# An antibody Fv against a Bacteroidota nucleotidyltransferase family protein

The binder covered a largely helical surface of its target, a nucleotidyltransferase family protein from Bacteroidota. One helix presented leucines and a tryptophan, flanked by acidic side chains, and a neighbouring strand extended the nonpolar patch.

Target sequence: MDLKSIISQHHQAFINLCQKYQVEKIYAFGSSITSNFNPETSDIDIIVKIDIQNPADRGDALLSFWNKLEELFKRKVDLLTDDAIKNPYLKKNIDQTKKLIYDRRGEKVFN

Starting heavy and light variable domains: VH: EVKLLESGGGLVQPGGSQKLSCAASGFTFSDYWMSWVRQAPGKGLEWIGEINSRSSLANYTPSLKDKFIISRDNAKNTLYLQMSKVRSEDTALYYCARSNQNAMDYWGQGTTLTVSS VL: DIVMTQAAFSNPVTLGTSASISCRSSKSFNPLLPFNGLYWYLQKPGQSPQLLIYQLSNRASGVPDRFSSSGSGTDFTLRISRVEAEDVGVYYCAQRDKSLVTFGGGTKLEIK

Backbone model:
Amino acid sequence: MDLKSIISQHHQAFINLCQKYQVEKIYAFGSSITSNFNPETSDIDIIVKIDIQNPADRGDALLSFWNKLEELFKRKVDLLTDDAIKNPYLKKNIDQTKKLIYDRRGEKVFN
Amino acid sequence: EVKLLESGGGLVQPGGSQKLSCAASGFTFSDYWMSWVRQAPGKGLEWIGEINSRSSLANYTPSLKDKFIISRDNAKNTLYLQMSKVRSEDTALYYCARSNQNAMDYWGQGTTLTVSS
Amino acid sequence: DIVMTQAAFSNPVTLGTSASISCRSSKSFNPLLPFNGLYWYLQKPGQSPQLLIYQLSNRASGVPDRFSSSGSGTDFTLRISRVEAEDVGVYYCAQRDKSLVTFGGGTKLEIK
């Protein structure tokens, strides 16, 4: 029902993209984690952390990863980073409701 | 301090070619994307395009991409704009700008290209 | 492609009062995304443009807090509280759609 089921349909390709662009973690949020999510038509809302120190290189990776995800899933992806969320109330709400869907170290959520 | 200095403008005949330069100092040039923006006399800003830090990606306003080529030399801290087949409509003040992949946070003073017979 | 529309002139304002400058996009977008943000630039008379606002509401370094920006969907507004003489110039909104930056036509702020 959720975004994880759509990722399962593209599992190896998704993992390969995450590895290629040095993605550390991906979280889903918003409509992507609700029961109203339509795996065929809904936009995908994710927060991505890319493990690249140089800001310009990280920007390259982020844009390329974003484009490749939209190609893979054949739909719009709303891709955020942690530092893009400036409103403290919005950040708190997202942090309380977001769900981990990729961790480079496996499936374990690390707190 | 960040400085961006455009040069290479001047008078060019229609159909000609011109290469503009932007000399950068006061920051690590290879850590930033760079952009070109132009402003025709009495008109607004028009984004021309950008180039990433490693020259592996350049993006352009679609109507300009066959006409303008953006390049950079990180060893010389210099951004370039190669223009071909210029027309009178290309008469403008050409700015270079530093980009942090999000916003153009520093702009040069611009160099004027005038296209006339 | 997204078209950004601005009125060419604001209503003239009295020094010390507030001004609002509107910007409208032809398509809705999330202005908080990297590579999809909404931006405001100021070009003072005879000067190069300068960044005021990035990603909808973040002020650039050195920009006073009397400048603020808000909006959603297709409608965006730059507000300038306590307008000063140095605020005269042309205000441009801009939108980035991943690989393309599009400026609005600019709005000239005039003082009565």
């Amino acid at each position: 029902m959720d975004l994880k089921s759509i990722i399962s349909q593209h599992h190896q390709a998704f993992i390969n993209l995450c590895q290629k662009y040095q993605v550390e973690k991906i979280y889903a949020f918003g409509s992507s984690i609700t029961s109203n999510f339509n795996p065929e038509t809904s936009d995908i809302d994710i927060i991505v952390k890319i493990d690249i120190q140089n800001p310009a290189d990280r920007g390259d990776a982020l844009l390329s990863f974003w484009n490749k995800l939209e190609e893979l899933f054949k739909r719009k992806v709303d891709l955020l980073t942690d530092d893009a969320i400036k409103n403290p109330y919005l950040k708190k709400n997202i942090d309380q409701t977001k769900k981990l869907i990729y961790d480079r170290r496996g499936e374990k959520v690390f707190n | 301090e960040v400085k961006l200095l455009e040069s290479g403008g001047g008078l060019v005949q229609p159909g000609g070619s011109q290469k503009l330069s932007c000399a950068a100092s006061g920051f690590t040039f290879s850590d930033y994307w760079m952009s070109w923006v132009r402003q025709a006399p009495g008109k607004g800003l028009e984004w021309i395009g950008e180039i990433n830090s490693r020259s592996s990606l350049a993006n352009y306003t679609p109507s300009l991409k066959d006409k303008f080529i953006i390049s950079r030399d990180n060893a010389k801290n210099t951004l370039y704009l190669q223009m071909s087949k210029v027309r009178s409509e290309d008469t403008a003040l050409y700015y270079c700008a530093r980009s942090n992949q999000n916003a153009m946070d520093y702009w040069g003073q611009g160099t004027t290209l005038t296209v006339s017979s | 492609d997204i078209v950004m529309t601005q009125a060419a002139f604001s209503n003239p304002v009295t020094l010390g009062t507030s001004a609002s400058i509107s910007c409208r996009s032809s398509k809705s977008f999330n202005p908080l995304l990297p590579f999809n943000g909404l931006y405001w630039y100021l070009q003072k008379p005879g000067q190069s443009p300068q960044l005021l606002i990035y990603q909808l509401s973040n002020r650039a370094s050195g920009v006073p807090d009397r400048f603020s920006s808000s909006g959603s969907g297709t409608d965006f507004t730059l507000r300038i509280s306590r307008v000063e003489a140095e605020d005269v110039g042309v205000y441009y909104c801009a939108q980035r759609d991943k690989s393309l930056v599009t400026f609005g036509g600019g709005t000239k702020l005039e003082i009565k």

Residues were numbered sequentially along each chain, not by an antibody scheme. All structures and changes in binding came from computation, with nothing measured in the laboratory. Each trial made one substitution in the working design, the best up to that point.

## The target helix and the loops around it

The first trial, light Phe35Thr, replaced a CDR-L1 ring that rested against target Gly59, Leu62 and Leu63. The variant ranked far worse. Its position on the target was uncertain, so no new contacts could be read. Glycine leaves room on a helix surface, and threonine was probably too small and polar to fill it.

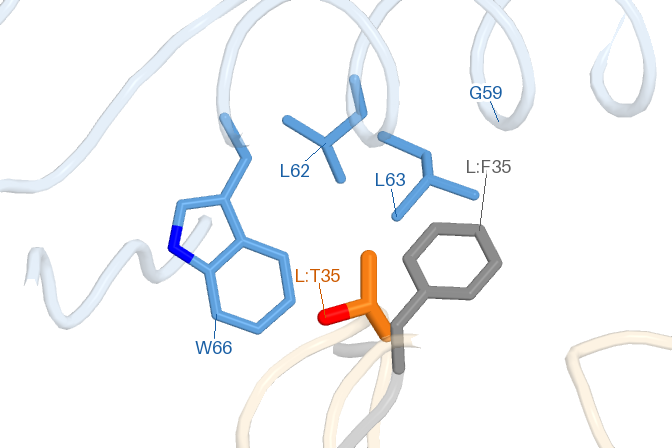
Light Phe35Thr is shown with the old side chain gray, the new one orange, and target Gly59, Leu62, Leu63 and Trp66 blue. Dashes in these pictures mark polar contacts in a single prediction; the description keeps to bonds found in a majority of the models.

Light Lys98Leu changed a CDR-L3 lysine that lay along target Leu63, Trp66 and Asn67, hydrogen-bonded to Asn67 and formed a salt bridge with Glu70. The modelled interface deteriorated sharply. No reliable arrangement emerged, but leucine can mimic only lysine's hydrocarbon stem, so losing the charged tip was a likely cost.

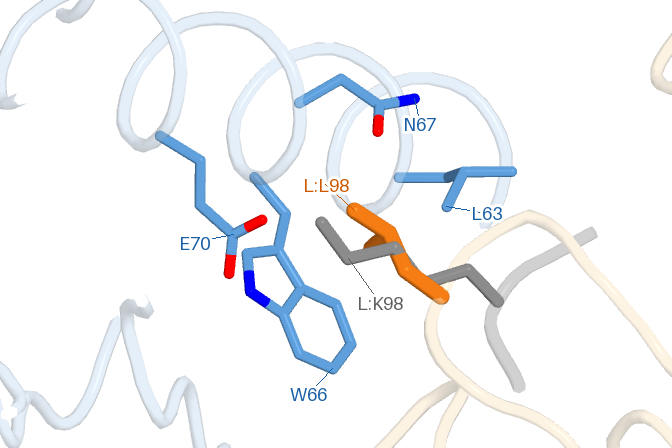
Light Lys98Leu appears with target Leu63, Trp66, Asn67 and Glu70.

Heavy Tyr32Gly removed a CDR-H1 ring that had no consistent contact with the target. It came out behind in the prediction, without a dependable placement. Contacts did not explain this, although glycine may have loosened the loop carrying heavy Trp33, which touched target Asp60 and Leu63.

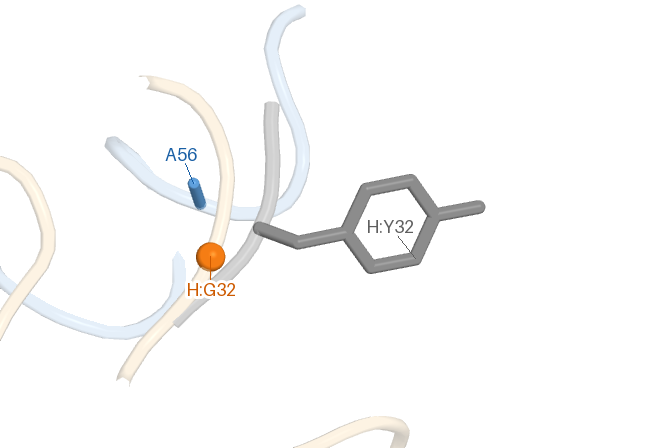
Heavy Tyr32Gly is shown near target Ala56.

Light Phe35Trp enlarged the ring over target Gly59, Leu62 and Leu63. This design ranked far worse, and its contacts were unresolved. The double ring was probably too bulky, suggesting that aromatic character alone was insufficient.

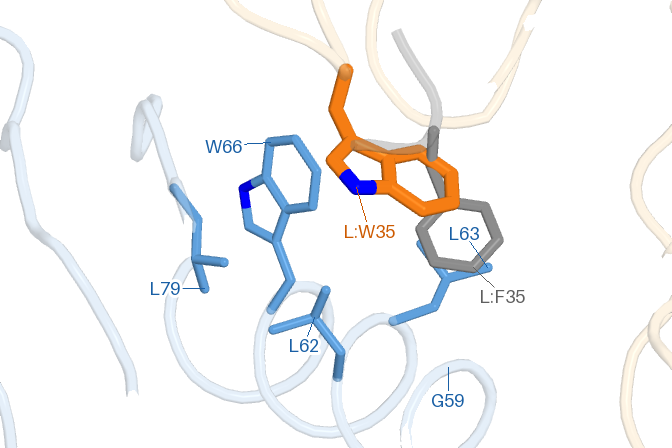
Light Phe35Trp appears with target Gly59, Leu62, Leu63, Trp66 and Leu79.

Light Phe35Tyr added just a hydroxyl to the ring facing those same three target residues. The modelled interface deteriorated, though less than with threonine or tryptophan. The geometry was uncertain, but a hydroxyl could have crowded this nonpolar site or been buried without a partner.

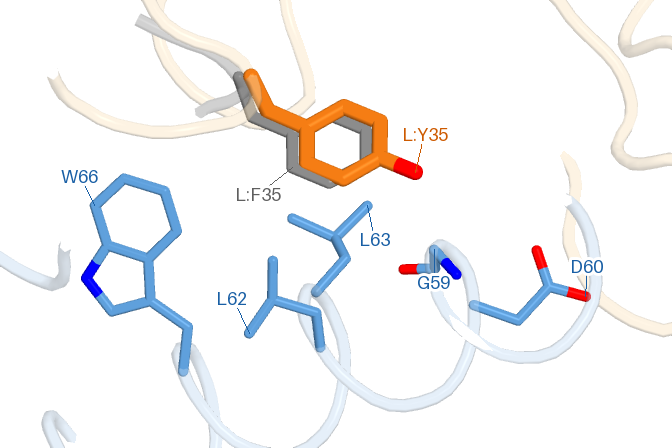
Light Phe35Tyr is drawn beside target Gly59, Asp60, Leu62, Leu63 and Trp66.

## The strand beside the helix

Light Pro34Leu replaced a proline that touched both target Leu62 on the helix and Leu79 on the strand. It ranked worse and gave no trustworthy view of the complex. Proline restricts the backbone, and may have held CDR-L1 in a shape that suited this junction.

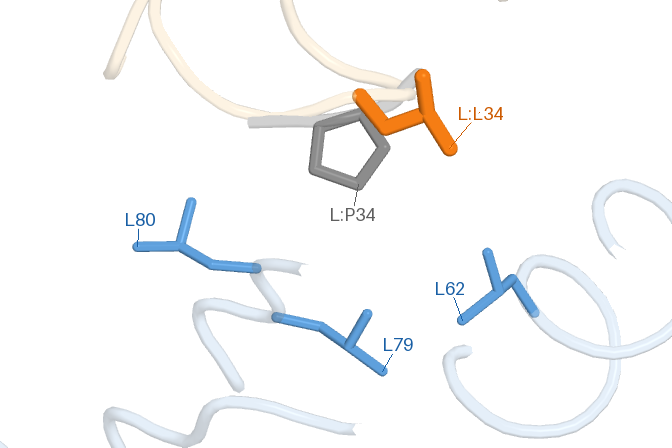
Light Pro34Leu appears with target Leu62, Leu79 and Leu80.

Light Leu33Arg put a positive charge where leucine had nestled against target Trp66, Asp78 and Leu80. The prediction placed it behind the working design and left its contacts unclear. Despite the nearby aspartate, this site seemed to prefer a compact nonpolar side chain.

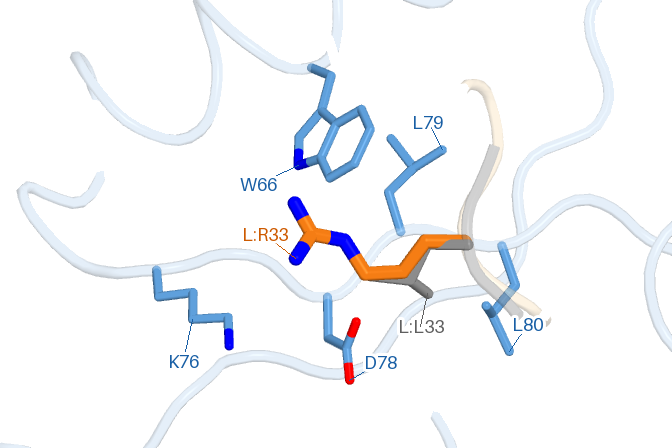
Light Leu33Arg is shown with target Trp66, Lys76, Asp78, Leu79 and Leu80.

## The edges of the footprint

Heavy Arg54Glu reversed the charge of a CDR-H2 residue that formed a salt bridge with target Asp57. The variant ranked worse and could not be placed reliably. Glutamate could not preserve that ion pair and was probably repelled by the acidic start of the helix.

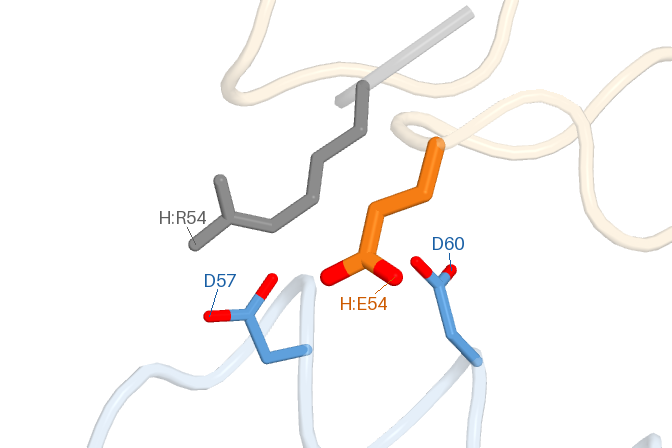
Heavy Arg54Glu appears beside target Asp57 and Asp60.

Light Leu32Gln altered a side chain that only grazed target Leu80, Ala84 and Leu90. The modelled interface deteriorated, leaving glutamine's partners unknown. The leucine may have supplied useful nonpolar cover or supported its own loop.

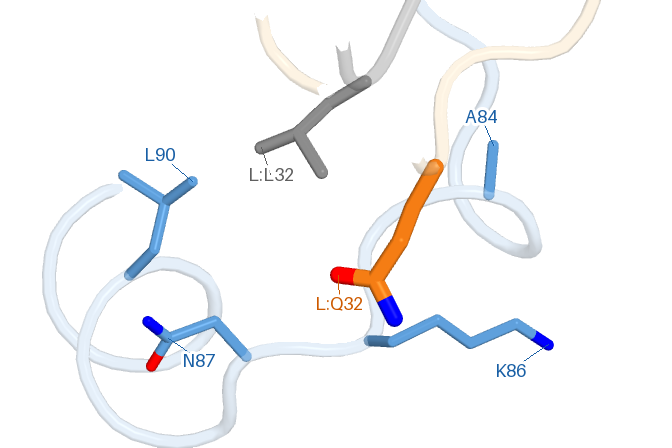
Light Leu32Gln is drawn with target Ala84, Lys86, Asn87 and Leu90.

Light Asp97Glu lengthened an acidic CDR-L3 residue that had no persistent target contact. It ranked about level and was not kept. Glutamate likewise stayed clear of the target, while light Leu33 gained a contact with target Leu79. Preserving the charge away from the interface probably disturbed little.

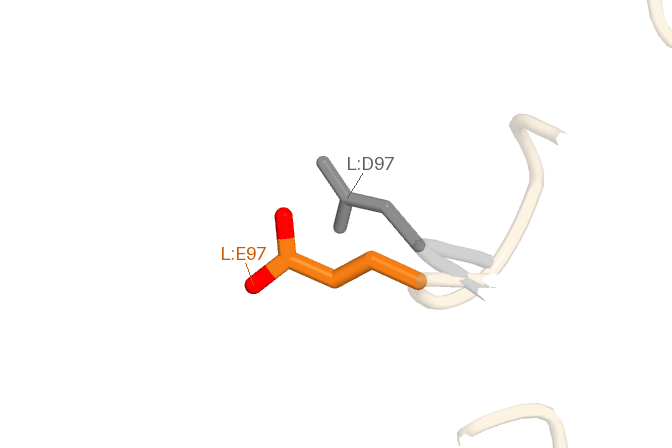
Light Asp97Glu is shown with no target residue close enough to draw.

## CDR-L1 and CDR-H2 across the target face

Light Pro34Met put a flexible side chain in place of the ring touching target Leu62 and Leu79. It came out behind in the prediction, with no well-defined complex. As with leucine, hydrophobicity apparently could not replace proline's shape and backbone restraint.

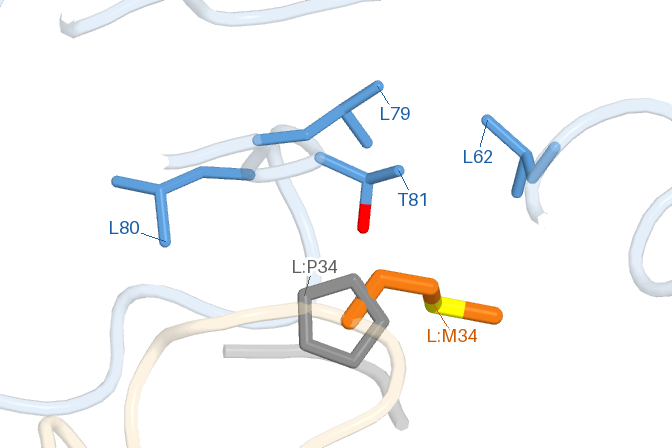
Light Pro34Met appears with target Leu62, Leu79, Leu80 and Thr81.

Heavy Arg54Tyr exchanged the salt-bridge partner of target Asp57 for a neutral aromatic residue. The result ranked worse, and the ring's contacts were uncertain. Since both neutral and acidic replacements fell behind, the positive charge itself probably mattered.

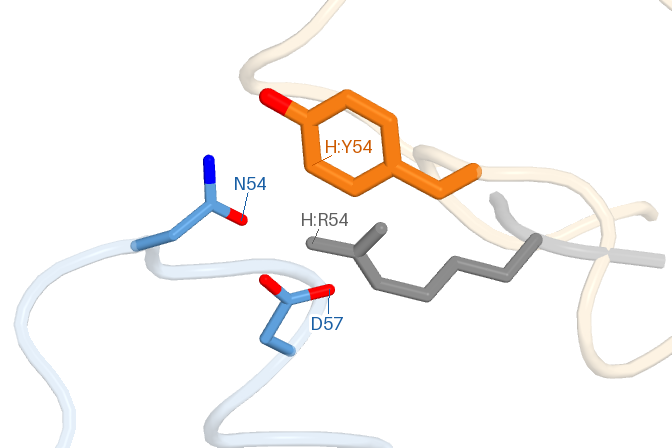
Heavy Arg54Tyr is shown near target Asn54 and Asp57.

Light Leu33Phe introduced a ring where leucine met target Trp66, Asp78 and Leu80. The modelled interface deteriorated, and no dependable structure showed why. Together with arginine, this suggested that leucine's size and branching mattered beyond its being nonpolar.

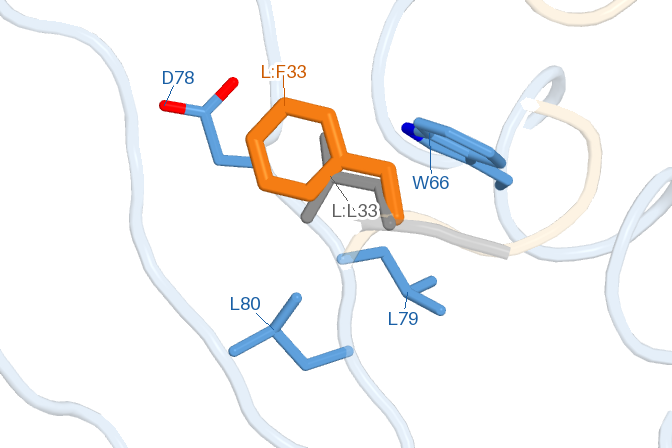
Light Leu33Phe is drawn with target Trp66, Asp78, Leu79 and Leu80.

Light Phe35Ile swapped the ring on target Gly59, Leu62 and Leu63 for a branched aliphatic group. It ranked far worse, with its placement unresolved, so the starting sequence remained the working design. All four replacements were consistent with a site suited to a flat, nonpolar ring of phenylalanine's size.

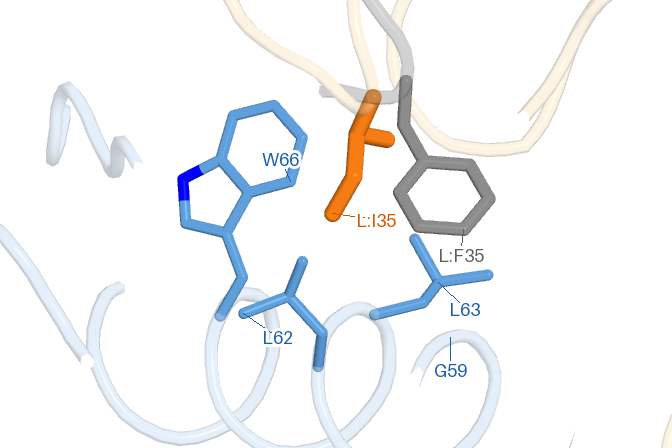
Light Phe35Ile appears with target Gly59, Leu62, Leu63 and Trp66.

## CDR-L3 and CDR-H2 beside the helix

Light Ser99Ala removed the hydroxyl from a CDR-L3 residue that brushed target Leu63. It ranked better and became part of the working design. Alanine made no consistent target contact in this model, so contacts did not explain the gain. Removing a polar group beside a nonpolar patch may have helped.

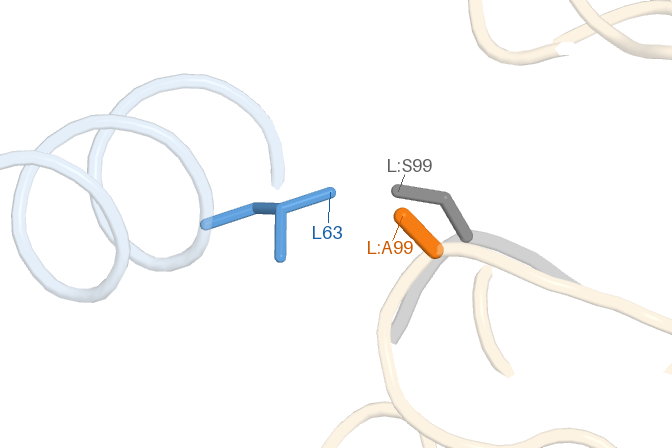
Light Ser99Ala is shown beside target Leu63.

On that background, heavy Ser56Ala changed a CDR-H2 residue with no regular target contact. The modelled interface improved greatly, and the substitution was carried forward. Alanine itself stayed off the target, but the backbones of heavy Ser53, Arg54 and Ser55 gained hydrogen bonds to target Asp60. Packing was lost between heavy Trp33 and target Asp60, heavy Leu57 and target Leu63, and light Lys98 and target Asn67. Alanine probably favored a loop shape that turned backbone amides toward the carboxylate, outweighing those losses.

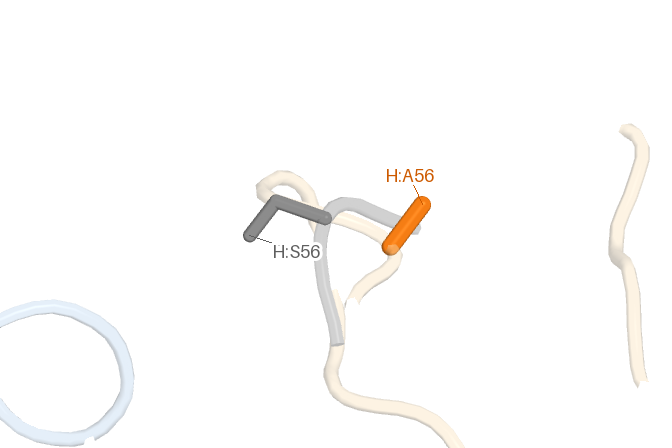
Heavy Ser56Ala appears with no target residue near enough to draw.

Light Val101Ile added a carbon to a CDR-L3 side chain without stable target contacts. It ranked about the same as the working design and was not adopted. Isoleucine did not engage the target either, which probably explained the indifference.

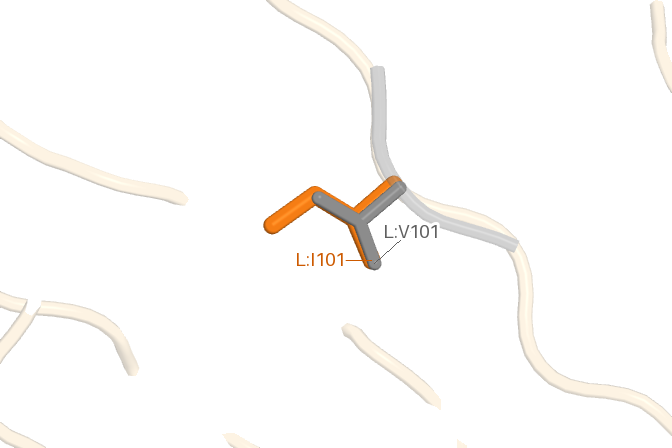
Light Val101Ile is shown with no target residue within drawing range.

## The whole interface

The best design combined light Ser99Ala with heavy Ser56Ala and ranked far better than the start.

Final design: VH: EVKLLESGGGLVQPGGSQKLSCAASGFTFSDYWMSWVRQAPGKGLEWIGEINSRSALANYTPSLKDKFIISRDNAKNTLYLQMSKVRSEDTALYYCARSNQNAMDYWGQGTTLTVSS VL: DIVMTQAAFSNPVTLGTSASISCRSSKSFNPLLPFNGLYWYLQKPGQSPQLLIYQLSNRASGVPDRFSSSGSGTDFTLRISRVEAEDVGVYYCAQRDKALVTFGGGTKLEIK

Its interface was predicted with confidence. In this model, light Ala99 did rest against target Leu63, and heavy Gln101 hydrogen-bonded to the backbone of target Ala56. Light Lys27 lay close to target Lys76, a possible repulsion that no trial tested.

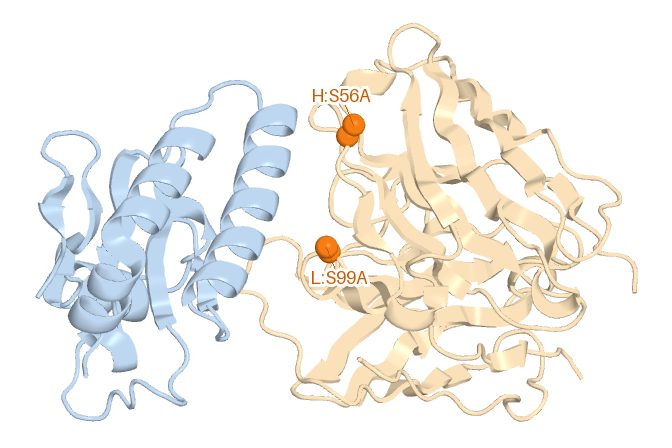
The final complex is shown with the target pale blue, the binder pale orange, and the side chains from light Ser99Ala and heavy Ser56Ala as orange spheres.

On the target's nonpolar patch, the predictions favored closely fitted CDR-L1 side chains: leucines at light 32 and 33, proline at light 34 and, above all, phenylalanine at light 35. Polar replacements fell behind in this loop, as did hydrophobic ones of a different shape.

On either side, they favored positive partners for the target's acids: heavy Arg54 for target Asp57, and light Lys98 for target Glu70, with its stem across Leu63 and Trp66. They also favored a CDR-H2 backbone that hydrogen-bonded to target Asp60, alongside heavy Trp33. Removing either charge, or reducing heavy Tyr32 to glycine, was disfavored. The predicted gains came from keeping the main contact residues and placing alanine beside them, at heavy 56 and light 99.